Target, an RNA polymerase sigma-like factor: MTKPVKNNYINNGDFLDALISYKKSCDLAKTSGSSKPQIPNYIGECFLKIAENLAKRPNFYAYTFKEEMVSDAIENMLMYFENFDPEKSKNPFAYFTQISWYAFVRRIAKEKKQQYIKYKVTESFGALDEGELLELGNGEIKQLEVYENMYDFIEKYEETEFKKKPLNEKTKGVELFMDEIIEQSLGETNE

Starting minibinder: GQPLPGETEEERQLRMHEETFDAFDVLHERMVAVALDGENVQENFAAVSEQLMEELQEIEERN

In silico complex, binder last:
């Protein structure tokens, strides 16, 4: 039996009803020629709870950029929430968790790529040149622990990248592909 | 979906949320690898997403 944590609670039915009500308000505004209605606070609160609770999962525990992950997820949920179709799904929690999860994964990939670039720039400026390595200790070549971790990261990252064929016009950045897949996979029907 | 014996609606919703998060946790490393791969992202993502959708449908049926 699980203990409820009331401040983290989302009622899927209430969330669904709020999304349906907002969609109706948007349709009325369009018919009347009025401006699109502001998103209700309740929907925004649901988005925040989903993203923050997902960020607490063990797989995301060690990341130092969790605030950026949560911000990305909320931005994507706001961008794509009108694609949620209550005729196709009665489970908005899973739908928006999926959006949040894709946003988190995309941020992780971006940060790993940026970390790789930083390490390669450090390497190219000769911070790890042979002279520094040769003069440490009693004639042995020694590397500082920081530099060993950097080389391990570079090696693992390049194993992934060097298996790829050279980029061409058919290859898309993972960031653009993830946005397309989020839109397609969460609202896809045969059109 | 059916509640467990003695389970409140709030408890059922929290259990559904935990099961949903567990499904994503299982697929985390595969999806990170897909996001880094760059070349076969579309095919590999589709495979992971299909597995995920099956898990989410099963969770919805349970809850």
């Amino acid at each position: 039996m699980t203990k409820p944590v009331k401040n983290n609670y989302i009622n899927n039915g209430d969330f669904l009803d709020a999304l349906i009500s907002y969609k109706k308000s948007c349709d009325l505004a369009k018919t009347s020629g009025s401006s699109k209605p502001q998103i209700p606070n309740y929907i925004g609160e649901c988005f925040l709870k989903i993203a923050e609770n997902l960020a607490k999962r063990p797989n995301f525990y060690a990341y130092t950029f969790k605030e950026e992950m949560v911000s990305d997820a909320i931005e994507n949920m706001l961008m794509y929430f009108e694609n949620f179709d209550p005729e196709k799904s009665k489970n908005p929690f899973a739908y928006f968790t999926q959006i949040s999860w894709y946003a988190f994964v995309r941020r992780i990939a971006k940060e790993k790529k940026q970390q790789y670039i930083k390490y390669k720039v450090t390497e190219s400026f000769g911070a790890l040149d042979e002279g520094e390595l040769l003069e440490l200790g009693n004639g042995e070549i020694k590397q500082l622990e920081v530099y060993e971790n950097m080389y391990d990261f570079i090696e693992k990252y390049e194993e992934t990248e060097f298996k790829k064929k050279p980029l061409n016009e058919k290859t898309k950045g993972v960031e653009l592909f993830m946005d397309e897949i989020i839109e397609q996979s969460l609202g896809e029907t045969n059109e | 979906g059916q509640p467990l014996p003695g389970e409140t609606e709030e408890e059922r919703q929290l259990r559904m949320h935990e099961e949903t998060f567990d499904a994503f946790d299982v697929l985390h490393e595969r999806m990170v690898a897909v996001a880094l791969d760059g070349e076969n992202v579309q095919e590999n993502f589709a495979a992971v997403s299909e597995q995920l959708m099956e898990e989410l449908q099963e969770i919805e049926e349970r809850n």

The binder's first helix lies across the target's Tyr9–Asn12 loop, Arg57, and a helical face bearing Phe93, Thr97 and Trp101. Its second helix adds sparser contacts. All structures and effects here come from computation, not experiment. Each variant carries mutations in the template, meaning the best binder so far.

## Variant 1

Problem: After p.Met16Phe, how well does this binder bind?

Solution: About as well as before, by prediction. Binder Met16 rests against target Asn12, whereas the ring meets target Asn91, and binder Met31 picks up target Tyr102. Trading one polar neighbor for another seems to offer little. The template stands.

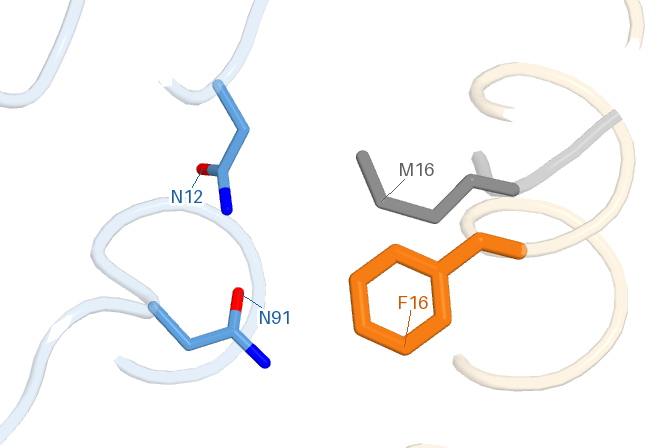
p.Met16Phe near target Asn12 and Asn91, with the old side chain gray, the new one orange and target residues blue. Only one of the repeated predictions is pictured each time, with dashes for its possible hydrogen bonds; the text goes by what most predictions agree on, which may be fewer bonds.

## Variant 2

Problem: Does p.Glu10Phe bind more tightly or more loosely than the template?

Solution: More loosely, the model predicts, so it is dropped. Binder Glu10 lies against target Lys6 and Tyr9, while the variant cannot be placed reliably. An acid may suit the lysine's neighborhood better than a hydrophobic ring.

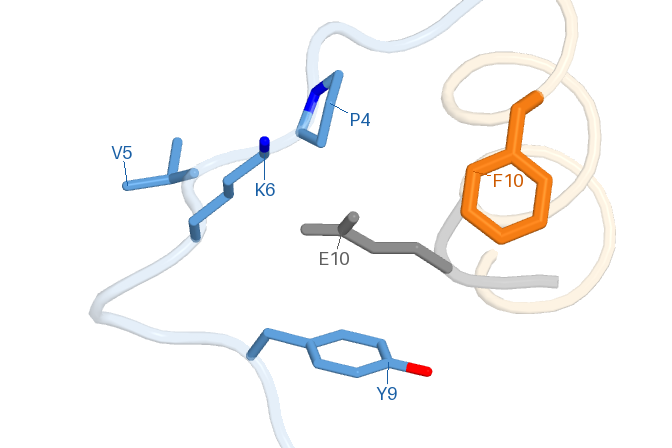
p.Glu10Phe, laid onto the template's pose, near target Lys6 and Tyr9.

## Variant 3

Problem: Does p.Asp22Pro + p.Leu27Ile + p.Gln42Glu compromise binding?

Solution: Yes, it is predicted to, and the template stays. Binder Asp22 forms a salt bridge with target Arg57, binder Leu27 touches target Trp101, and binder Gln42 has no stable partner. The variant's pose is uncertain. Proline removes the charge and may disrupt the helix, but its effect is not isolated.

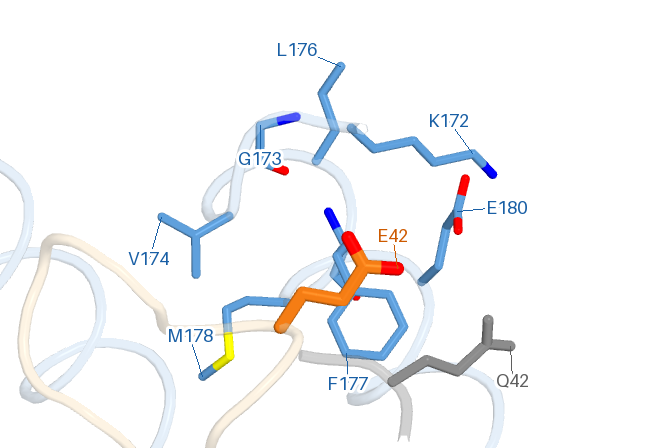
p.Gln42Glu, laid onto the template's pose, near target Lys172, Val174 and Phe177.

## Variant 4

Problem: How well does the binder bind after p.Ala35Glu?

Solution: Probably about as well as before. Binder Ala35 grazes target Val174, and the glutamate only brushes target Lys164, apparently too lightly for the opposite charges to help. The mutation is not kept.

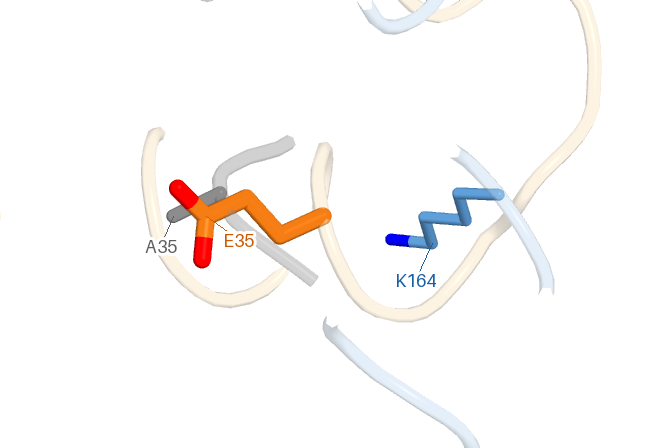
p.Ala35Glu near target Lys164, with the old binder laid onto the new pose.

## Variant 5

Problem: Is binding tighter or looser with p.Glu9Tyr + p.Gln13His + p.Phe24Tyr?

Solution: Looser, by prediction, so the template remains. Binder Glu9 is peripheral, but binder Gln13 hydrogen-bonds to the backbone of target Asn12, and binder Phe24 nestles against target Thr97, Gln98 and Trp101. No dependable pose emerges. Histidine might miss that bond, or tyrosine's hydroxyl might crowd a snug site.

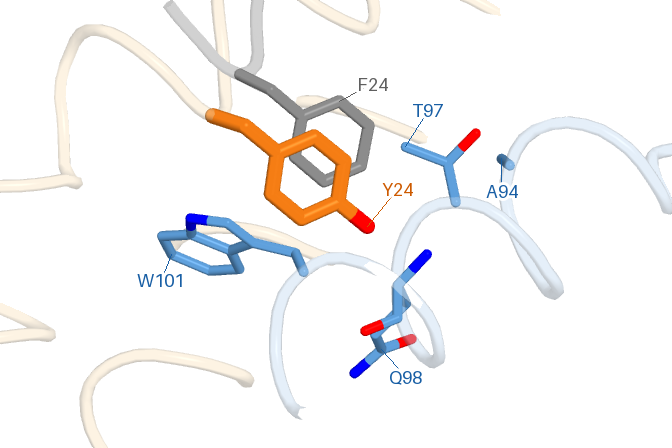
p.Phe24Tyr among target Ala94, Thr97, Gln98 and Trp101.

## Variant 6

Problem: Does p.His17Asn compromise binding relative to the template?

Solution: No, it is a predicted improvement and becomes the template. Asparagine keeps histidine's hydrogen bond to the backbone of target Ile10 and its contact with target Phe93, while its packing moves from Ile10 to target Tyr9. Binder Met16 leaves target Asn12. The compact amide may fit this loop more comfortably than a ring.

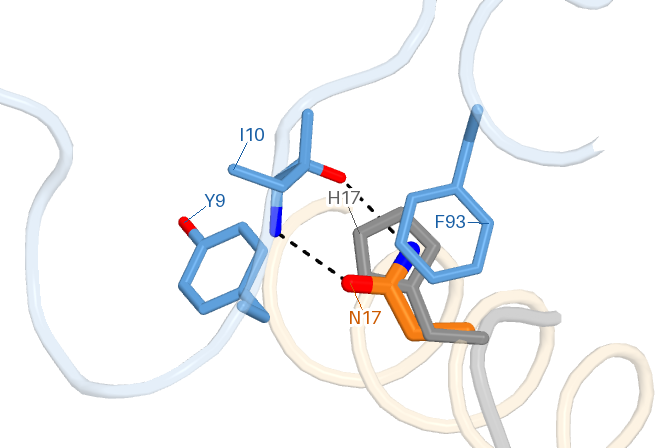
p.His17Asn beside target Tyr9, Ile10 and Phe93.

## Variant 7

Problem: After p.Glu18Phe + p.Phe21Arg + p.Phe45Glu, how well does this binder bind?

Solution: Probably far less well, and it is discarded without a trustworthy pose. Binder Glu18 pairs with target Arg57. Binder Phe21 sits among target Asn53, Leu54, Arg57, Phe93 and Thr97, and binder Phe45 against target Tyr102, Met178 and Ile181. Removing a salt bridge while putting charges into two largely hydrophobic patches plausibly explains the loss, though the shares are unknown.

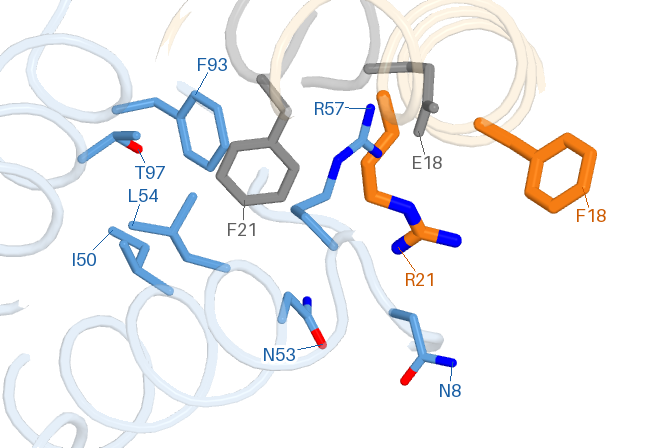
p.Glu18Phe + p.Phe21Arg, laid onto the template's pose, near target Leu54, Arg57 and Phe93.

## Variant 8

Problem: Does p.Asn17Gln + p.Val41Pro + p.Ser49Arg bind more tightly or more loosely?

Solution: Neither; predicted binding is similar, and the template holds. Binder Gln17 retains the bond to target Ile10's backbone, while binder Pro41 only skims target Phe177, which valine packed against. Binder Arg49 exchanges serine's hydrogen bond to target Tyr102 for a salt bridge with target Glu188. The pose moves, and gains and losses may cancel.

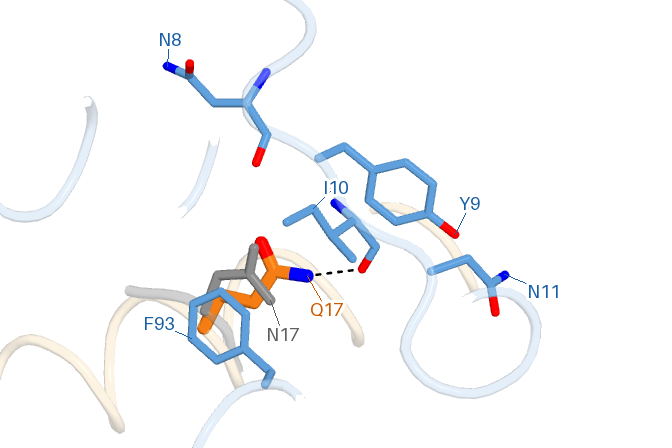
p.Asn17Gln beside target Tyr9, Ile10 and Phe93.

## Variant 9

Problem: Does p.Met16Phe + p.Ser49Thr + p.Leu52Phe compromise binding?

Solution: No, it is a large predicted improvement, and all three mutations enter the template. Binder Phe16 reaches target Asn12, where methionine had no steady partner. Binder Thr49 gives up serine's bond to target Tyr102, and binder Phe52 only grazes target Gln98, whereas leucine packed against both Gln98 and Trp101.

These contacts hardly explain the gain. It may come from the shifted pose, in which binder His28 packs against and hydrogen-bonds to target Trp101. No single mutation can be credited.

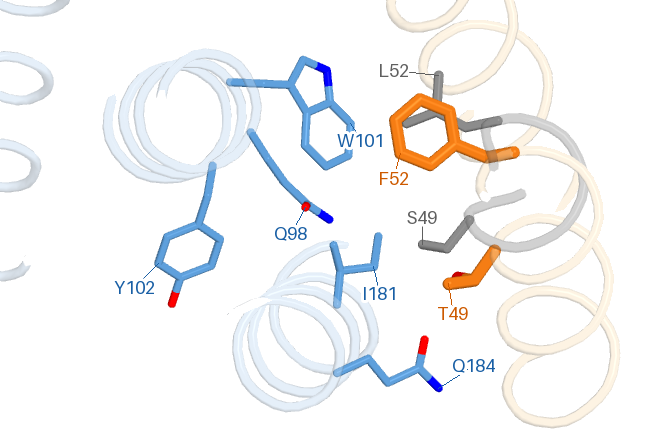
p.Ser49Thr + p.Leu52Phe near target Gln98, Trp101 and Tyr102.

## Variant 10

Problem: How well does the binder bind after p.Gln13His + p.Asp22Arg + p.Phe24Trp?

Solution: Probably much less well, so the template is retained. The variant has no reliable pose. Binder Arg22 replaces a salt-bridge partner of target Arg57 with a like charge, binder Trp24 may be too bulky beside target Trp101, and binder His13 may lose the bond to target Asn12. Any of these could contribute.

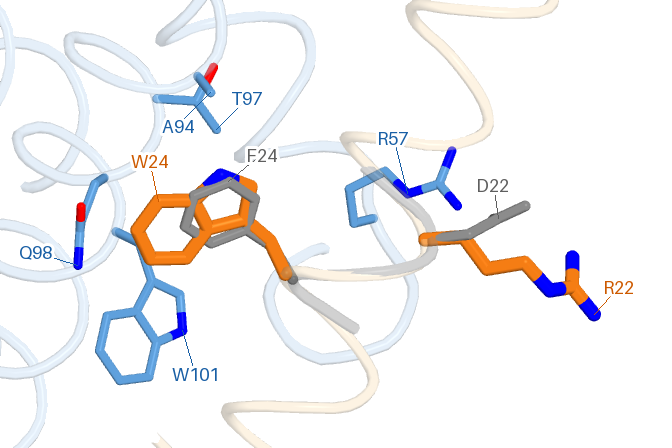
p.Asp22Arg + p.Phe24Trp, laid onto the template's pose, near target Arg57, Gln98 and Trp101.

## Variant 11

Problem: Does p.Glu10Leu tighten or loosen binding?

Solution: It is expected to loosen it and is set aside. Binder Glu10 now touches target Val5 and Tyr9; leucine keeps only Tyr9, and the pose moves. With phenylalanine also faring worse, this position seems to prefer a polar or acidic side chain.

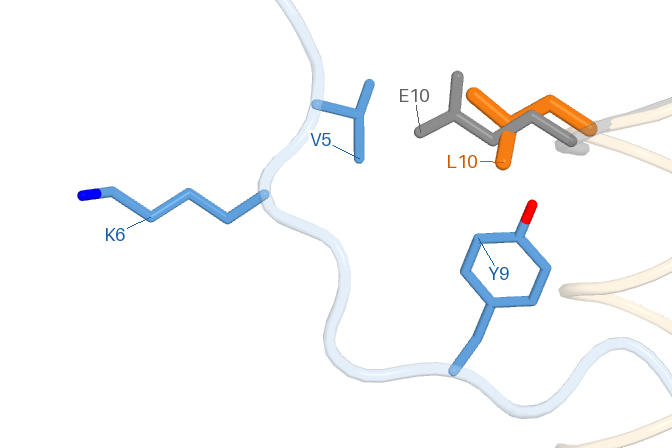
p.Glu10Leu near target Val5, Lys6 and Tyr9.

## Variant 12

Problem: Does p.Gln42Thr compromise binding?

Solution: No, it is predicted to match the template, which stays. Binder Gln42 just reaches target Asn168 and Thr171, while the shorter threonine has no lasting contact. Binder Met31 also leaves target Ile181. These contacts seem to contribute little.

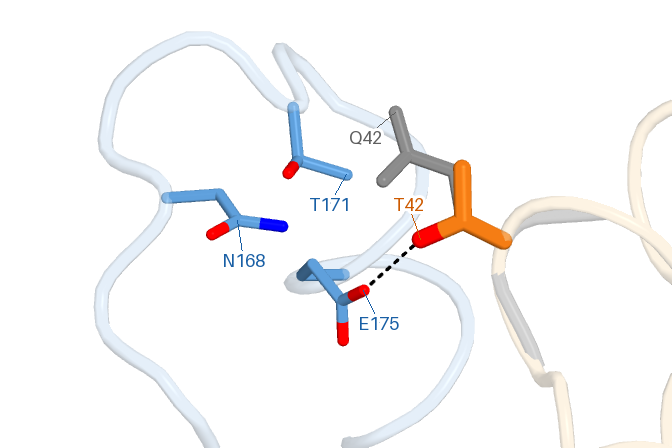
p.Gln42Thr near target Asn168 and Thr171, with the old binder laid onto the new pose.

## Variant 13

Problem: After p.Phe16Gln, how well does this binder bind?

Solution: Probably about as well, and phenylalanine remains. Glutamine only brushes target Asn12, where the ring packed, and binder Met31 regains target Trp101. Together with variant 1, this suggests that the gain in variant 9 depends little on binder Phe16.

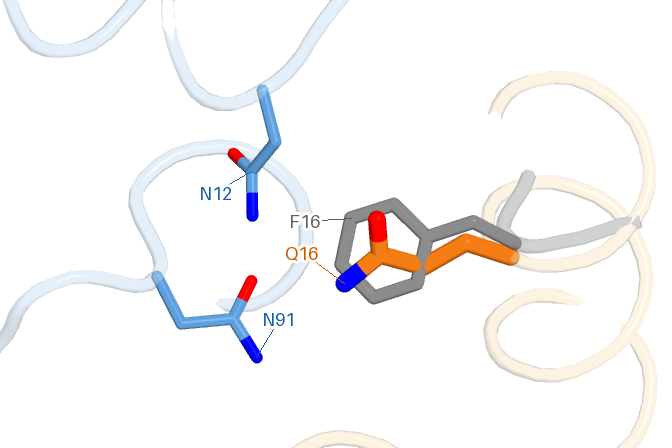
p.Phe16Gln near target Asn12 and Asn91.

## Variant 14

Problem: Is binding tighter or looser with p.Glu9Asp?

Solution: Neither, by prediction, so the template is unchanged. Both acids merely skim target Asn11, so shortening the side chain presumably matters little. A new contact between binder Val32 and target Phe177 brings no evident benefit.

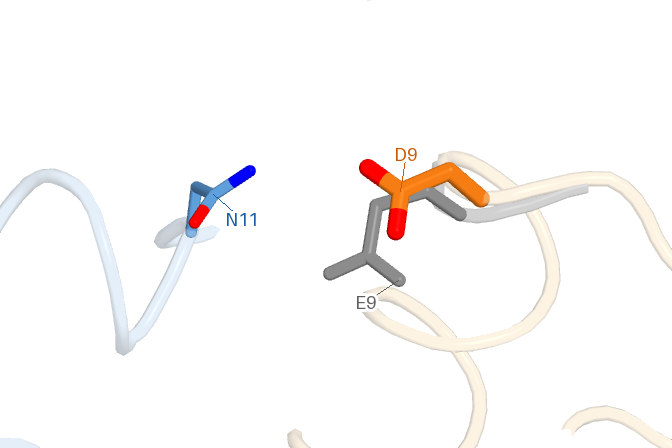
p.Glu9Asp beside target Asn11.

## Variant 15

Problem: Does p.Leu27Tyr compromise binding relative to the template?

Solution: No, it improves predicted binding and is carried forward. Tyrosine lies against target Trp101, as leucine did, but the pose shifts. Binder His28 gains packing and a hydrogen bond with target Tyr147, and binder Met31 moves from target Ile181 to Met150. The broad ring may suit the tryptophan better and help seat these neighbors.

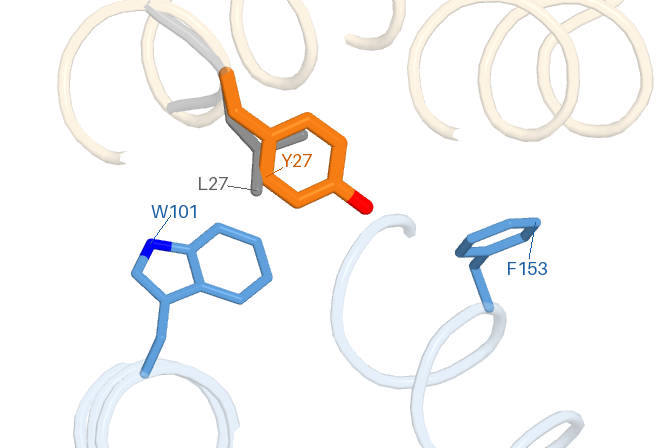
p.Leu27Tyr near target Trp101 and Phe153, with the old binder laid onto the new pose.

## Variant 16

Problem: How well does the binder bind after p.Tyr27Phe?

Solution: Probably about as well as before, and tyrosine stays. Both rings rest on target Trp101, which suggests that the advantage over leucine comes from the aromatic ring rather than the hydroxyl.

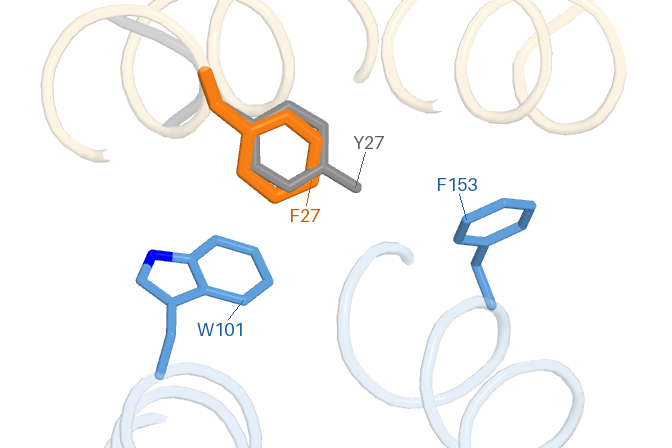
p.Tyr27Phe near target Trp101 and Phe153.

## Variant 17

Problem: Does p.Glu18Ala bind more tightly or more loosely than the template?

Solution: More loosely, the model predicts, so glutamate is kept. Alanine loses the salt bridge to target Arg57. The pose also shifts, parting binder His28 from target Tyr147 and binder Met31 from target Met150. New contacts with target Phe177 and Ile181 apparently do not compensate, suggesting that the salt bridge helps position the helix.

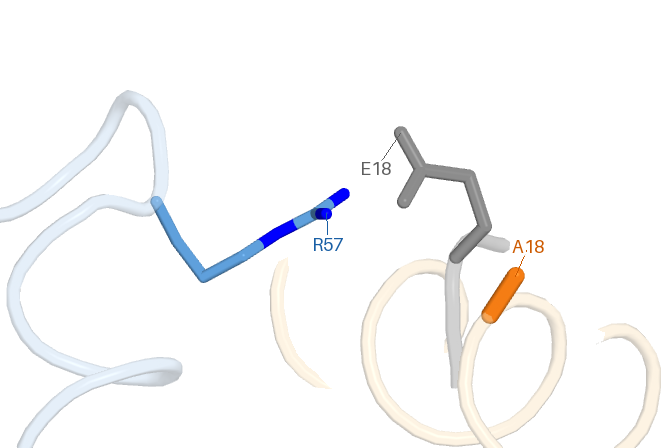
p.Glu18Ala beside target Arg57.

## The resulting binder

The best design is variant 15, which carries p.Met16Phe + p.His17Asn + p.Leu27Tyr + p.Ser49Thr + p.Leu52Phe. It has a confidently modelled interface and is predicted to bind far better than the starting binder.

Final sequence: GQPLPGETEEERQLRFNEETFDAFDVYHERMVAVALDGENVQENFAAVTEQFMEELQEIEERN

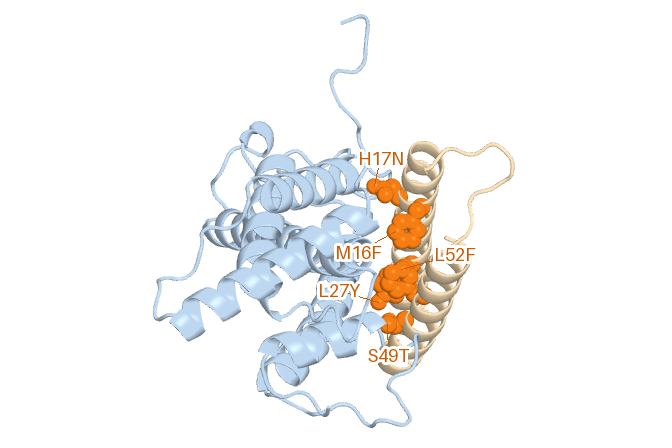
The final complex, with the target pale blue, the binder pale orange and side chains that differ from the start as orange spheres.

## What this target wants

The predictions favor a first helix that holds three neighboring sites. At the target's Tyr9–Asn12 loop, binder Gln13 and Asn17 supply amides that bond to the backbone, with Glu10 alongside. At target Arg57, binder Glu18, Asp22 and Asp25 form salt bridges. Along the target's Phe93–Trp101 face, binder Phe21, Phe24 and an aromatic residue at 27 provide packing, while binder His28 hydrogen-bonds to target Trp101 and Tyr147.

Farther along, binder Met31, Val32, Leu36 and Phe45 cover the target's hydrophobic Val146, Met150 and Phe153. Binder Thr49 and Phe52 are favored only as part of a combination, and positions 9, 16, 35 and 42 tolerate the single mutations tried.

The predictions argue against hydrophobic residues at binder position 10 and against removing the acid at 18. On weaker evidence from combined mutations, they also disfavor histidine at 13, charges at 21 and 45, proline or arginine at 22, and larger rings at 24.